Reading a nanobody's interface with an XRE family regulator

An aspartate sits on a helix of our target, an XRE family transcriptional regulator from Nevskiaceae, where the starting nanobody meets it with both aromatic and charged side chains. What else does such a site ask of a binder? Every structure here, and every gain, loss or lack of change, is a computed estimate rather than a measurement.

Target sequence: MPRSRKSRYADEYRVLLELLADARIASGITQVELSKKTGTSQGMLSKIERGVVRIDMADLLDYIDGIGADPIAFMTSYLKAIGWKPSGKKRKS

Starting nanobody: QVQLQESGGGLVQAGGSLRLSCAASGSVTSDNPMGWYRQAPGKQREFVAISAATLNGVAGSVKGRFTISRDNAKNTVYLQMNSLEPEDTAVYYCNVYHDSERYWGQGTQVTVSA

Predicted starting complex, target first:
Amino acid sequence: MPRSRKSRYADEYRVLLELLADARIASGITQVELSKKTGTSQGMLSKIERGVVRIDMADLLDYIDGIGADPIAFMTSYLKAIGWKPSGKKRKS
Amino acid sequence: QVQLQESGGGLVQAGGSLRLSCAASGSVTSDNPMGWYRQAPGKQREFVAISAATLNGVAGSVKGRFTISRDNAKNTVYLQMNSLEPEDTAVYYCNVYHDSERYWGQGTQVTVSA
């Protein structure tokens, strides 16, 4: 059964947040340490990770950089996690 | 559509080692993020390790003792667990992200005796 567009979009965003939190924990960086590196308050980082406040692209790049990860590699992992395909290509999966 | 088969759990004495394996089937590729969580009795499932293009890493509580690795040809992720402690006793769950869903294995029991 196909999911609605809104349901797919919500699922894709949830995956983003889960991968961000996993990546931060694996880097050994706490929310407090990340707040010092990014200038985003610890309380705001907590809200972002819990999905209470949405993260924009600039803040996302700062987050990924702040945990010492490569933004291009992170986005590659995210696109694979959600099965993203360019429009106009046939999908096999 | 995606199935995960964990193996390698068991009973081991403290100080010992185990290597967990998780083979993915279906349309999972080497680029899909995979990893491990664990759940001890009466506790919530907690992050252990992730293998992804951005980061191969483990949780701080197991850093230096556990290592994650991946065999892309077999679509298999491994968790090498050294210097095991009784506190590592848990069911270990493999997971993979595919098409915006997180798939979980059935889990493999790891029991570390004193």
């Amino acid at each position: 059964m196909p999911r609605s567009r809104k349901s797919r979009y919500a699922d894709e965003y949830r995956v983003l947040l889960e991968l961000l939190a996993d990546a931060r924990i694996a880097s050994g960086i706490t929310q407090v340490e990340l707040s010092k590196k990014t200038g985003t308050s610890q309380g705001m980082l907590s809200k972002i990770e819990r999905g209470v406040v949405r993260i924009d692209m600039a803040d996302l790049l700062d987050y990924i950089d702040g945990i010492g990860a490569d933004p291009i590699a992170f986005m590659t992992s995210y696109l694979k996690a959600i099965g993203w395909k360019p429009s106009g290509k046939k999908r096999k999966s | 559509q995606v199935q995960l088969q964990e193996s390698g759990g068991g009973l081991v004495q403290a100080g010992g080692s185990l290597r967990l394996s998780c083979a993915a089937s279906g349309s999972v590729t080497s680029d899909n993020p995979m990893g491990w969580y664990r759940q001890a009795p009466g506790k919530q499932r907690e992050f252990v390790a992730i293998s992804a293009a951005t980061l191969n890493g483990v949780a701080g509580s197991v850093k230096g003792r556990f290592t994650i690795s991946r065999d892309n040809a077999k679509n298999t992720v491994y968790l090498q667990m050294n210097s095991l402690e009784p506190e590592d006793t848990a069911v270990y769950y493999c997971n993979v992200y595919h098409d915006s869903e997180r798939y979980w294995g059935q889990g493999t029991q790891v029991t570390v005796s004193a």

Numbering runs sequentially along each chain, without an antibody scheme. That aspartate is target Asp22, contacted by the binder's framework Tyr37 and Phe47 and by Arg102 in CDR3, one of its three variable loops. CDR1 lies near target Lys80, and CDR2 near target Ala23 and Ala73. Each candidate carries mutations in the binder and is compared with the parent, the best design so far.

1. What happens with p.Arg102His, in CDR3? Prediction: binding weakens greatly. Binder Arg102 forms salt bridges with target Glu18 and Asp22, whereas the histidine candidate cannot be placed reliably on the target. Histidine is shorter and mostly uncharged, so it probably cannot serve this acidic pair. The parent stays.

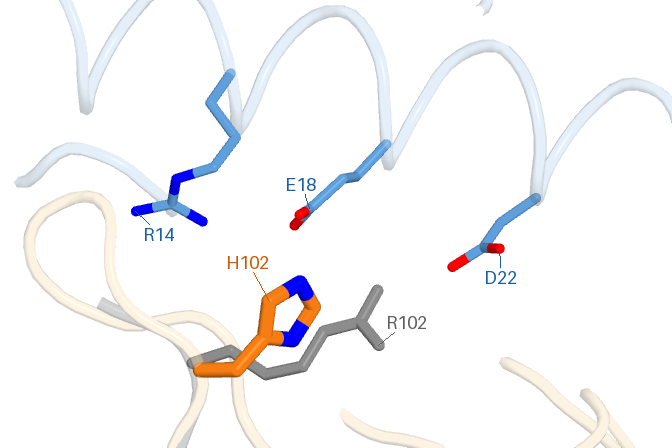
The p.Arg102His candidate is laid onto the parent's pose near target Arg14, Glu18 and Asp22, with the old side chain gray, the new one orange and target residues blue. Dashes in these pictures mark polar contacts in a single prediction; the text counts only contacts that most of the models share.

2. How does p.Thr54Gly/p.Ser100Ala, spanning CDR2 and CDR3, fare? Prediction: it is helpful, and becomes the parent. Binder Thr54 rests against target Ala73, which glycine only grazes. Binder Ser100 contacts target Asp11 and hydrogen-bonds through its backbone to Arg14; alanine instead meets target Glu12 and Ile82, keeping the backbone bond to Ala81. A methyl group may suit nonpolar Ile82, but neither mutation can be credited separately.

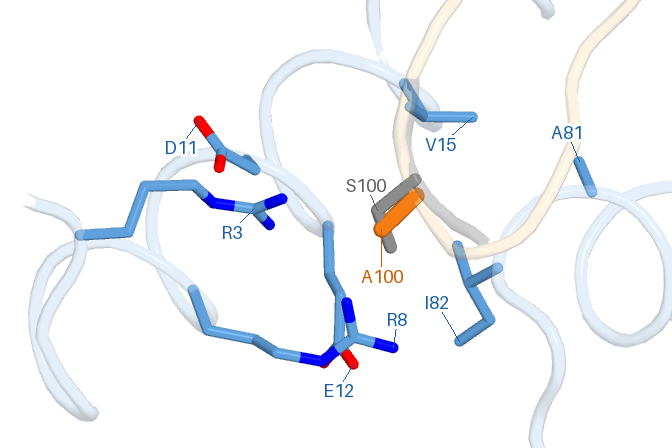
The p.Ser100Ala mutation is shown near target Asp11, Glu12, Ala81 and Ile82.

3. What about p.Gly54Met, in CDR2? Prediction: binding strengthens. Where glycine has hardly any contact, methionine lies among target Leu19, Ala23, Ala73, Phe74 and Ser77, and its backbone hydrogen-bonds to Ser77. Binder Ala53, Leu55 and Tyr97 also gain contacts. A flexible, nonpolar chain plausibly fills this largely hydrophobic space between helices. Met54 is carried forward.

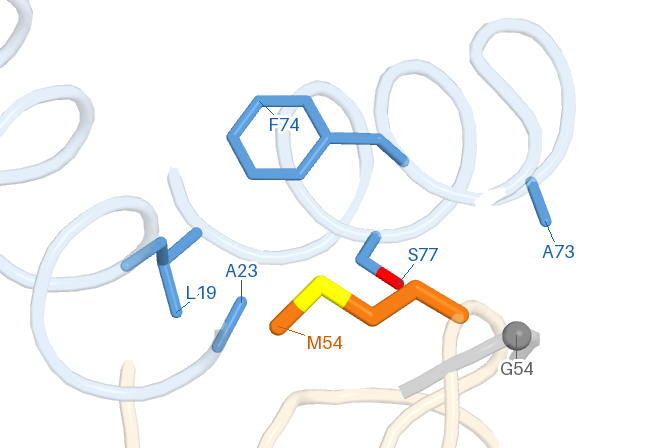
The p.Gly54Met mutation is shown with target Leu19, Ala23, Ala73, Phe74 and Ser77.

4. What follows from p.Gly57Lys/p.Asp99Glu, in CDR2 and CDR3? Prediction: the pair is very harmful, and is dropped. Lysine presses against target Ala26, which glycine only brushes, while glutamate keeps the backbone bond to target Ala81. Binder Asp31 gains a salt bridge to target Lys80, but binder Pro33, Met54 and Leu55 lose contacts with target Leu19, Ala23 and Ala26, respectively. Lysine may push the loop away, though its effect is not isolated.

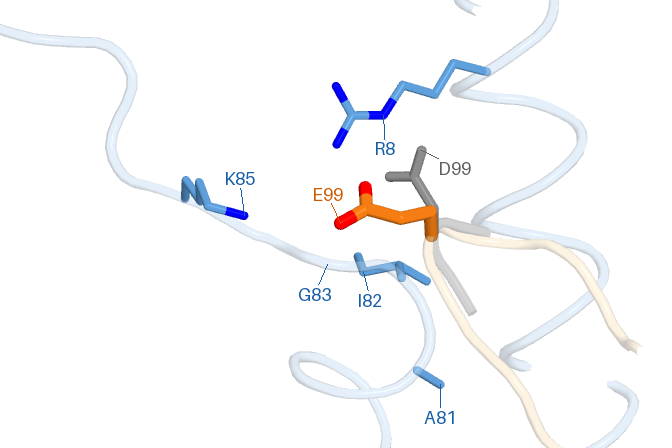
The p.Asp99Glu mutation is shown near target Arg8, Ala81, Ile82 and Gly83.

5. Does p.Ala53Leu, in CDR2, make a difference? Prediction: it is harmless but no improvement, so alanine remains. Both residues touch target Thr76 and hydrogen-bond through the backbone to Ser77. The extra carbons apparently find nothing new to cover.

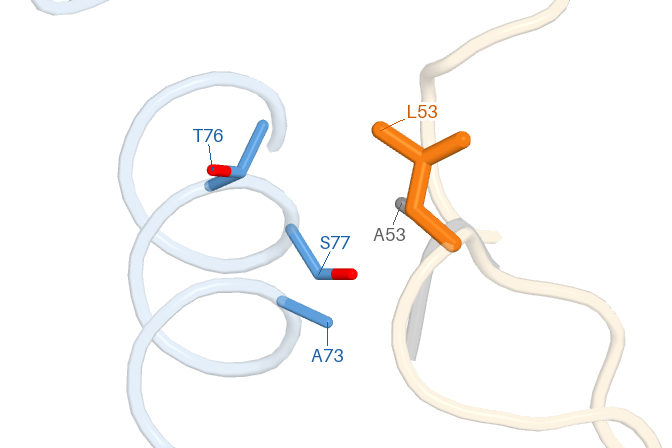
The p.Ala53Leu mutation is shown beside target Ala73, Thr76 and Ser77.

6. And p.Asp99Asn, which removes a charge from CDR3? Prediction: binding is essentially unchanged, and the parent stays. Aspartate and asparagine make the same backbone-to-backbone hydrogen bond with target Ala81. That bond needs no particular side chain, which may explain why the charge is dispensable in this parent.

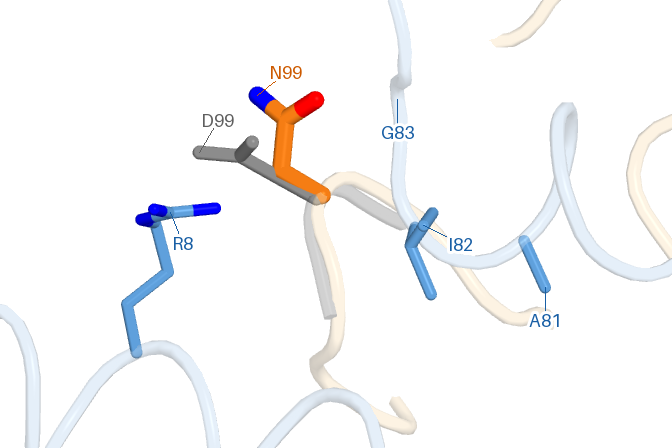
The p.Asp99Asn mutation is shown near target Arg8, Ala81, Ile82 and Gly83.

7. What does p.Ser30His do in CDR1? Prediction: the effect is neutral, and serine stays. Binder Ser30 only skims target Lys80, and histidine makes no lasting contact. At the rim of the interface there seems little to win or lose.

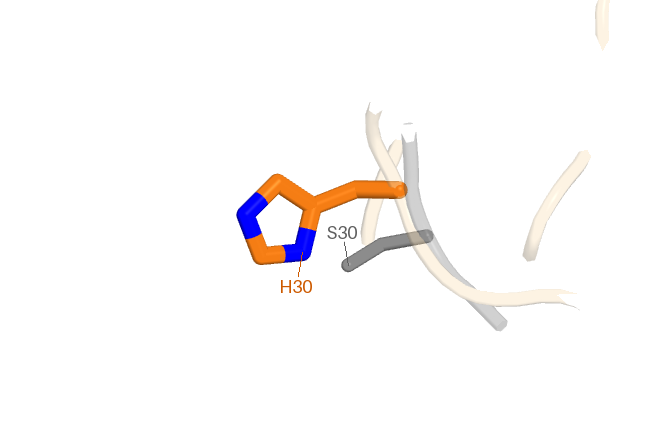
The p.Ser30His mutation is shown with no target residue close enough to draw.

8. How about p.Pro33Tyr/p.Ala59Ile, in CDR1 and CDR2? Prediction: binding weakens sharply, and the pair is discarded. Binder Pro33 nestles against target Leu19, Ser77, Lys80 and Ala81. The candidate adopts a different pose, with tyrosine hydrogen-bonding to target Arg14 and the backbone of Arg50, and position 59 moving from near target Ile25 to Ala81. Tyrosine may be too large for the proline's place, but either mutation could contribute.

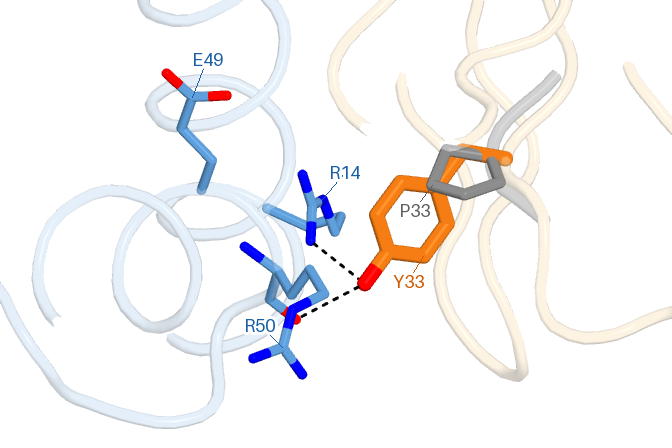
The p.Pro33Tyr mutation is shown near target Arg14, Glu49 and Arg50, with the parent laid onto the new pose.

9. Does p.Ser30Thr, back in CDR1, change anything? Prediction: it is harmless, with no gain to carry forward. Serine's faint touch on target Lys80 disappears, and threonine finds no stable partner. As with histidine, the position appears to matter little.

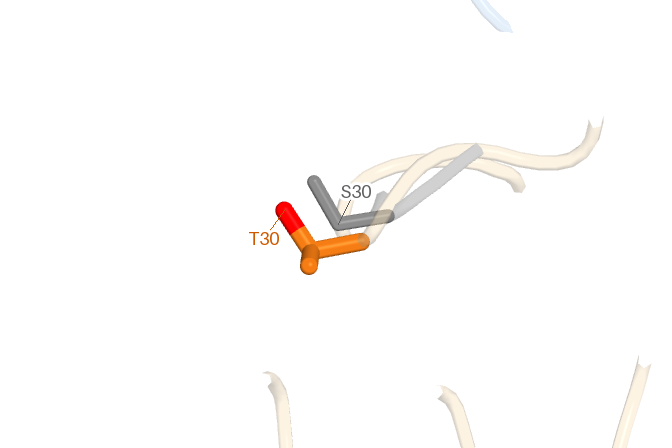
The p.Ser30Thr mutation is shown, with no target residue within drawing range.

10. What comes of p.Ala52Ser/p.Leu55Trp, both in CDR2? Prediction: this is harmful, and the parent stays. Serine turns a marginal contact with target Ser77 into a hydrogen bond, but tryptophan keeps only target Ala23, where leucine also covers Ala26. Binder Asp31 gains its salt bridge to target Lys80, while binder Arg102 loses its bridge to target Asp22, and binder Pro33 and Met54 lose some packing. The bulky ring may shift the binder, although serine could share responsibility.

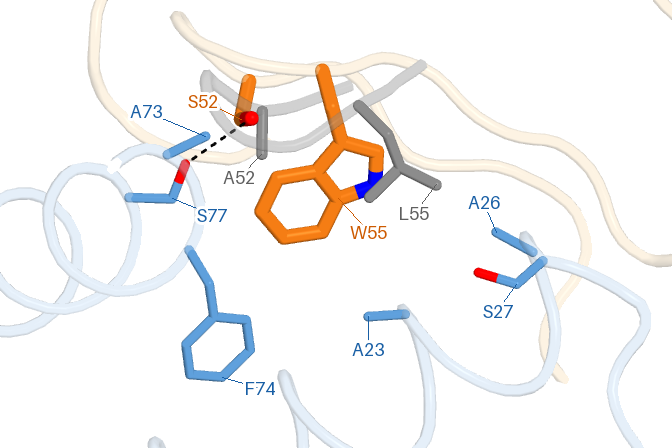
The p.Ala52Ser/p.Leu55Trp mutations are shown near target Ala23, Ala26, Ser27 and Ser77.

11. What about p.Gly57Asp, in CDR2? Prediction: binding weakens, so glycine is retained. Either residue just brushes target Ala26, and further away binder Tyr97 loses its packing against target Glu18. These contacts explain little. The loop may need glycine's backbone freedom, or may lack room for a side chain.

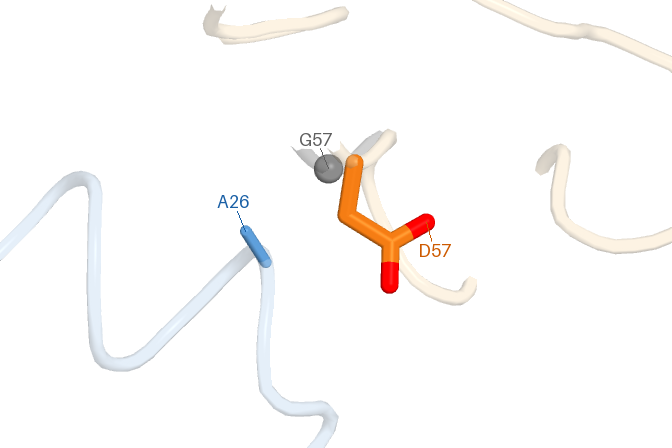
The p.Gly57Asp mutation is shown beside target Ala26.

12. How does CDR3 take p.Ala100Trp? Prediction: the mutation is strongly harmful, and alanine stays. Tryptophan keeps alanine's contacts with target Asp11, Ile82 and the Ala81 backbone, loses Glu12, and adds Arg3, Arg8 and a backbone bond to Arg14. The contacts alone do not account for the loss; perhaps a large ring fits poorly in these charged surroundings. Touching more of the target need not mean fitting it better.

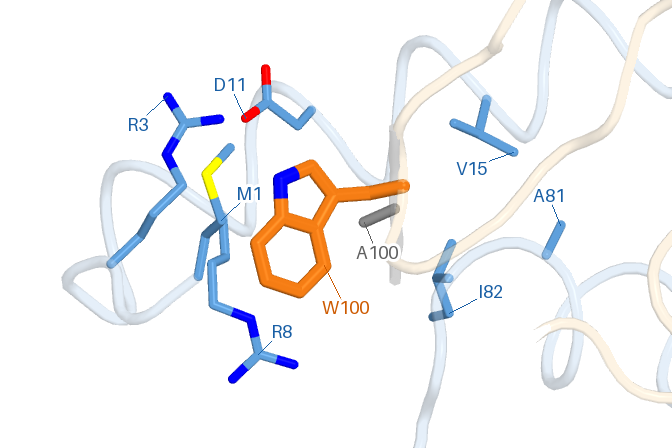
The p.Ala100Trp mutation is shown among target Arg3, Arg8, Asp11, Ala81 and Ile82.

13. What is the effect of p.Tyr97Phe, which takes a hydroxyl from CDR3? Prediction: it strengthens binding, giving a new parent. The ring still lies against target Val15, Glu18, Leu19 and Ala81, though the hydrogen bond to Glu18 is gone. Binder Tyr37 also gains packing against target Asp22. In this mostly nonpolar spot, the hydroxyl's bond may not repay the cost of shedding its water.

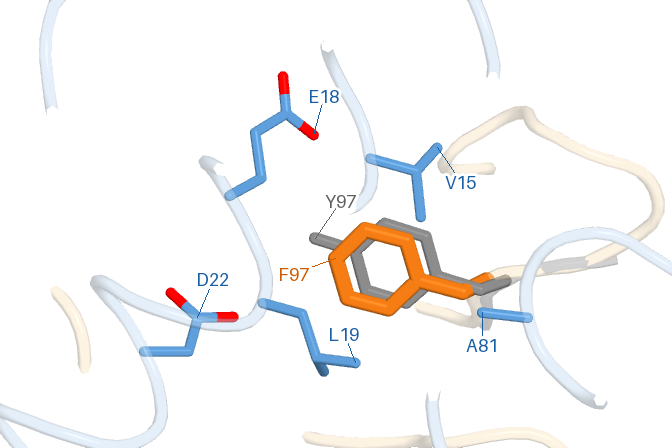
The p.Tyr97Phe mutation is shown with target Val15, Glu18, Leu19, Asp22 and Ala81.

14. And p.Phe97Ala, at the same position? Prediction: binding is much weaker, so phenylalanine remains. Alanine reaches only target Ala81, giving up Val15, Glu18 and Leu19. Taken with the previous candidate, this suggests that the ring does the work by covering hydrophobic surface.

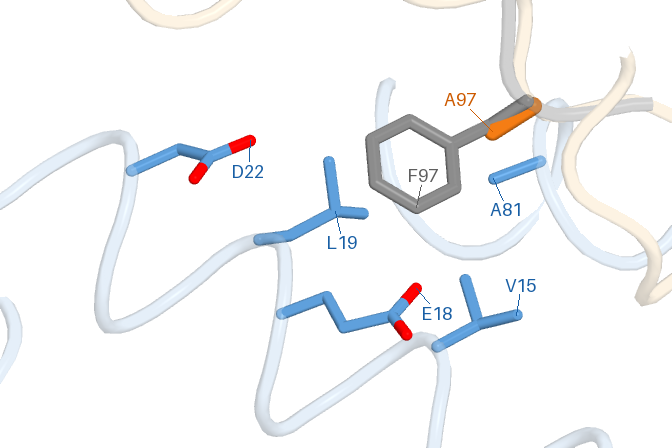
The p.Phe97Ala mutation is shown with target Val15, Glu18, Leu19 and Ala81.

15. What does p.Ile50Phe/p.Gly57Ser do in CDR2? Prediction: it is very harmful, and is not kept. Binder Ile50 lightly touches target Leu19, Asp22 and Ala26, whereas phenylalanine sits firmly against Leu19. Serine adds a hydrogen bond to the backbone of target Ala26, and binder Pro33 gains contact with target Lys80. However, binder Met54 loses target Leu19, Ala23 and Phe74. The ring may crowd out the methionine, but losing Gly57 could also contribute.

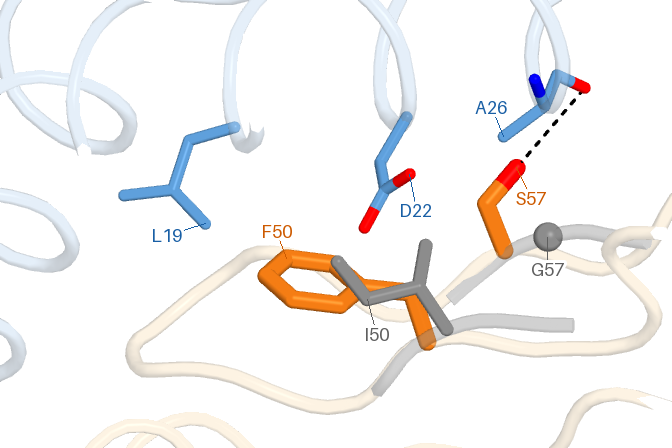
The p.Ile50Phe/p.Gly57Ser mutations are shown near target Leu19, Asp22 and Ala26.

16. Where does p.Ala53Val/p.Met54Gly, in CDR2, leave us? Prediction: binding is about the same, and the parent stays. Valine keeps alanine's contacts with target Thr76 and Ser77, while glycine gives up the methionine's whole patch except a faint touch on target Ala73. The contacts do not explain why this costs so little. Valine may compensate, or Met54 may matter less in this parent than its earlier gain suggests.

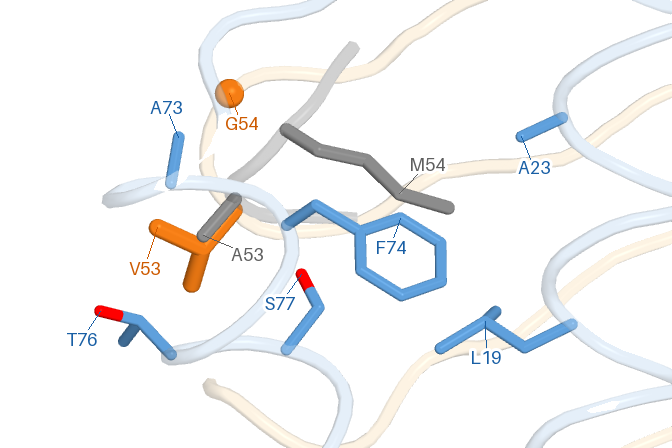
The p.Ala53Val/p.Met54Gly mutations are shown near target Leu19, Ala23, Ala73, Phe74, Thr76 and Ser77.

17. What does p.Ala53Leu do now that the parent carries Phe97? Prediction: again it is harmless without helping, and alanine stays. The contact with target Thr76 and the backbone bond to Ser77 persist, so this position seems indifferent to extra nonpolar bulk.

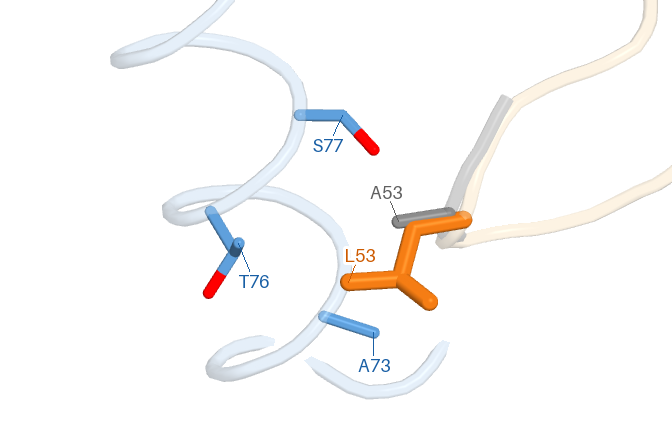
The p.Ala53Leu mutation is shown in the Phe97 parent beside target Ala73, Thr76 and Ser77.

18. How does p.Arg102Asn fare in CDR3? Prediction: it weakens binding severely, and arginine is retained. In place of the parent's salt bridges to target Glu18 and Asp22, there is no trustworthy binding arrangement at all. Asparagine, like histidine, offers hydrogen bonding without arginine's reach or dependable positive charge, so polarity alone appears insufficient.

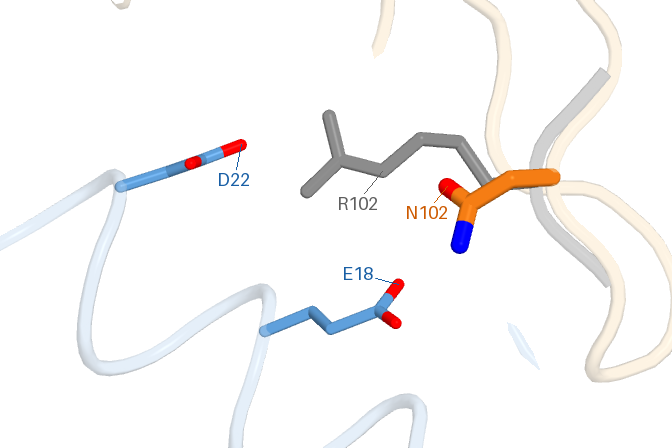
The p.Arg102Asn candidate is laid onto the parent's pose beside target Glu18 and Asp22.

19. What about p.Ile50Ser, in CDR2? Prediction: the change is harmful, so isoleucine stays. Serine loses the light contacts with target Leu19, Asp22 and Ala26. Binder Pro33 gains target Lys80 but loses Leu19, and binder Met54 loses target Leu19 and Ala23. Isoleucine may therefore support its neighbours, despite having little contact of its own.

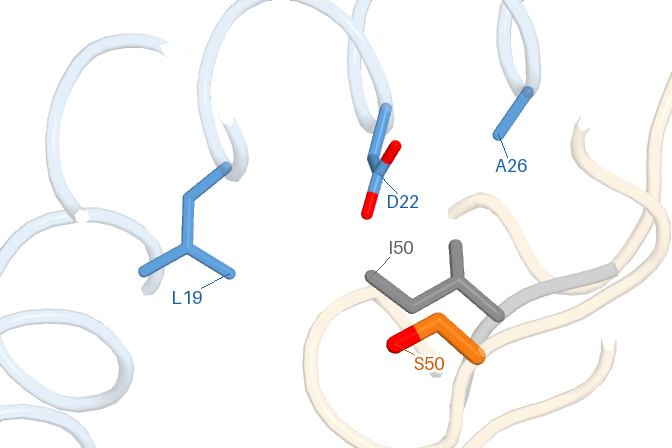
The p.Ile50Ser mutation is shown near target Leu19, Asp22 and Ala26.

The best design overall is candidate 13, which differs from the start by p.Thr54Met/p.Tyr97Phe/p.Ser100Ala. It is predicted to bind far better than the starting nanobody, with a confidently modelled interface that also includes a salt bridge from binder Asp99 to target Arg8.

Final nanobody: QVQLQESGGGLVQAGGSLRLSCAASGSVTSDNPMGWYRQAPGKQREFVAISAAMLNGVAGSVKGRFTISRDNAKNTVYLQMNSLEPEDTAVYYCNVFHDAERYWGQGTQVTVSA

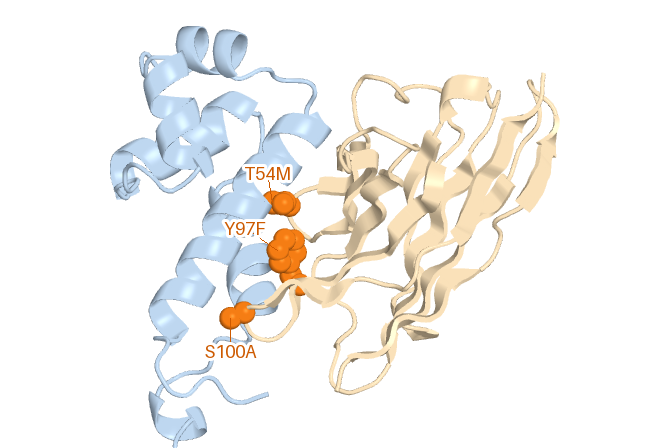
The whole final complex is shown with the target pale blue, the binder pale orange and the side chains that differ from the start as orange spheres.

So what does this target want? The predictions favor a long, positive side chain, here arginine, at binder position 102, facing target Glu18 and Asp22. They favor a nonpolar ring at binder position 97, over target Val15, Leu19 and Ala81. Methionine at binder position 54 suits the space near target Leu19 and Phe74, although the result with p.Ala53Val/p.Met54Gly suggests it is not essential. Binder Tyr37 and Phe47 flank target Asp22 but are never varied, so their importance is untested.

Around these contacts, the predictions favor keeping the binder's side chains modest: a small residue at 100, where the backbone bonds to target Ala81, glycine at 57 and isoleucine at 50. Binder Pro33 and Leu55 also seem worth keeping, though each is changed only as part of a pair. Binder positions 30 and 53 tolerate the substitutions tried, and 99 accepts asparagine. What the predictions disfavor is losing Arg102, removing the ring at 97, and adding bulk or new hydrogen bonds at the expense of the packing along the target's helices.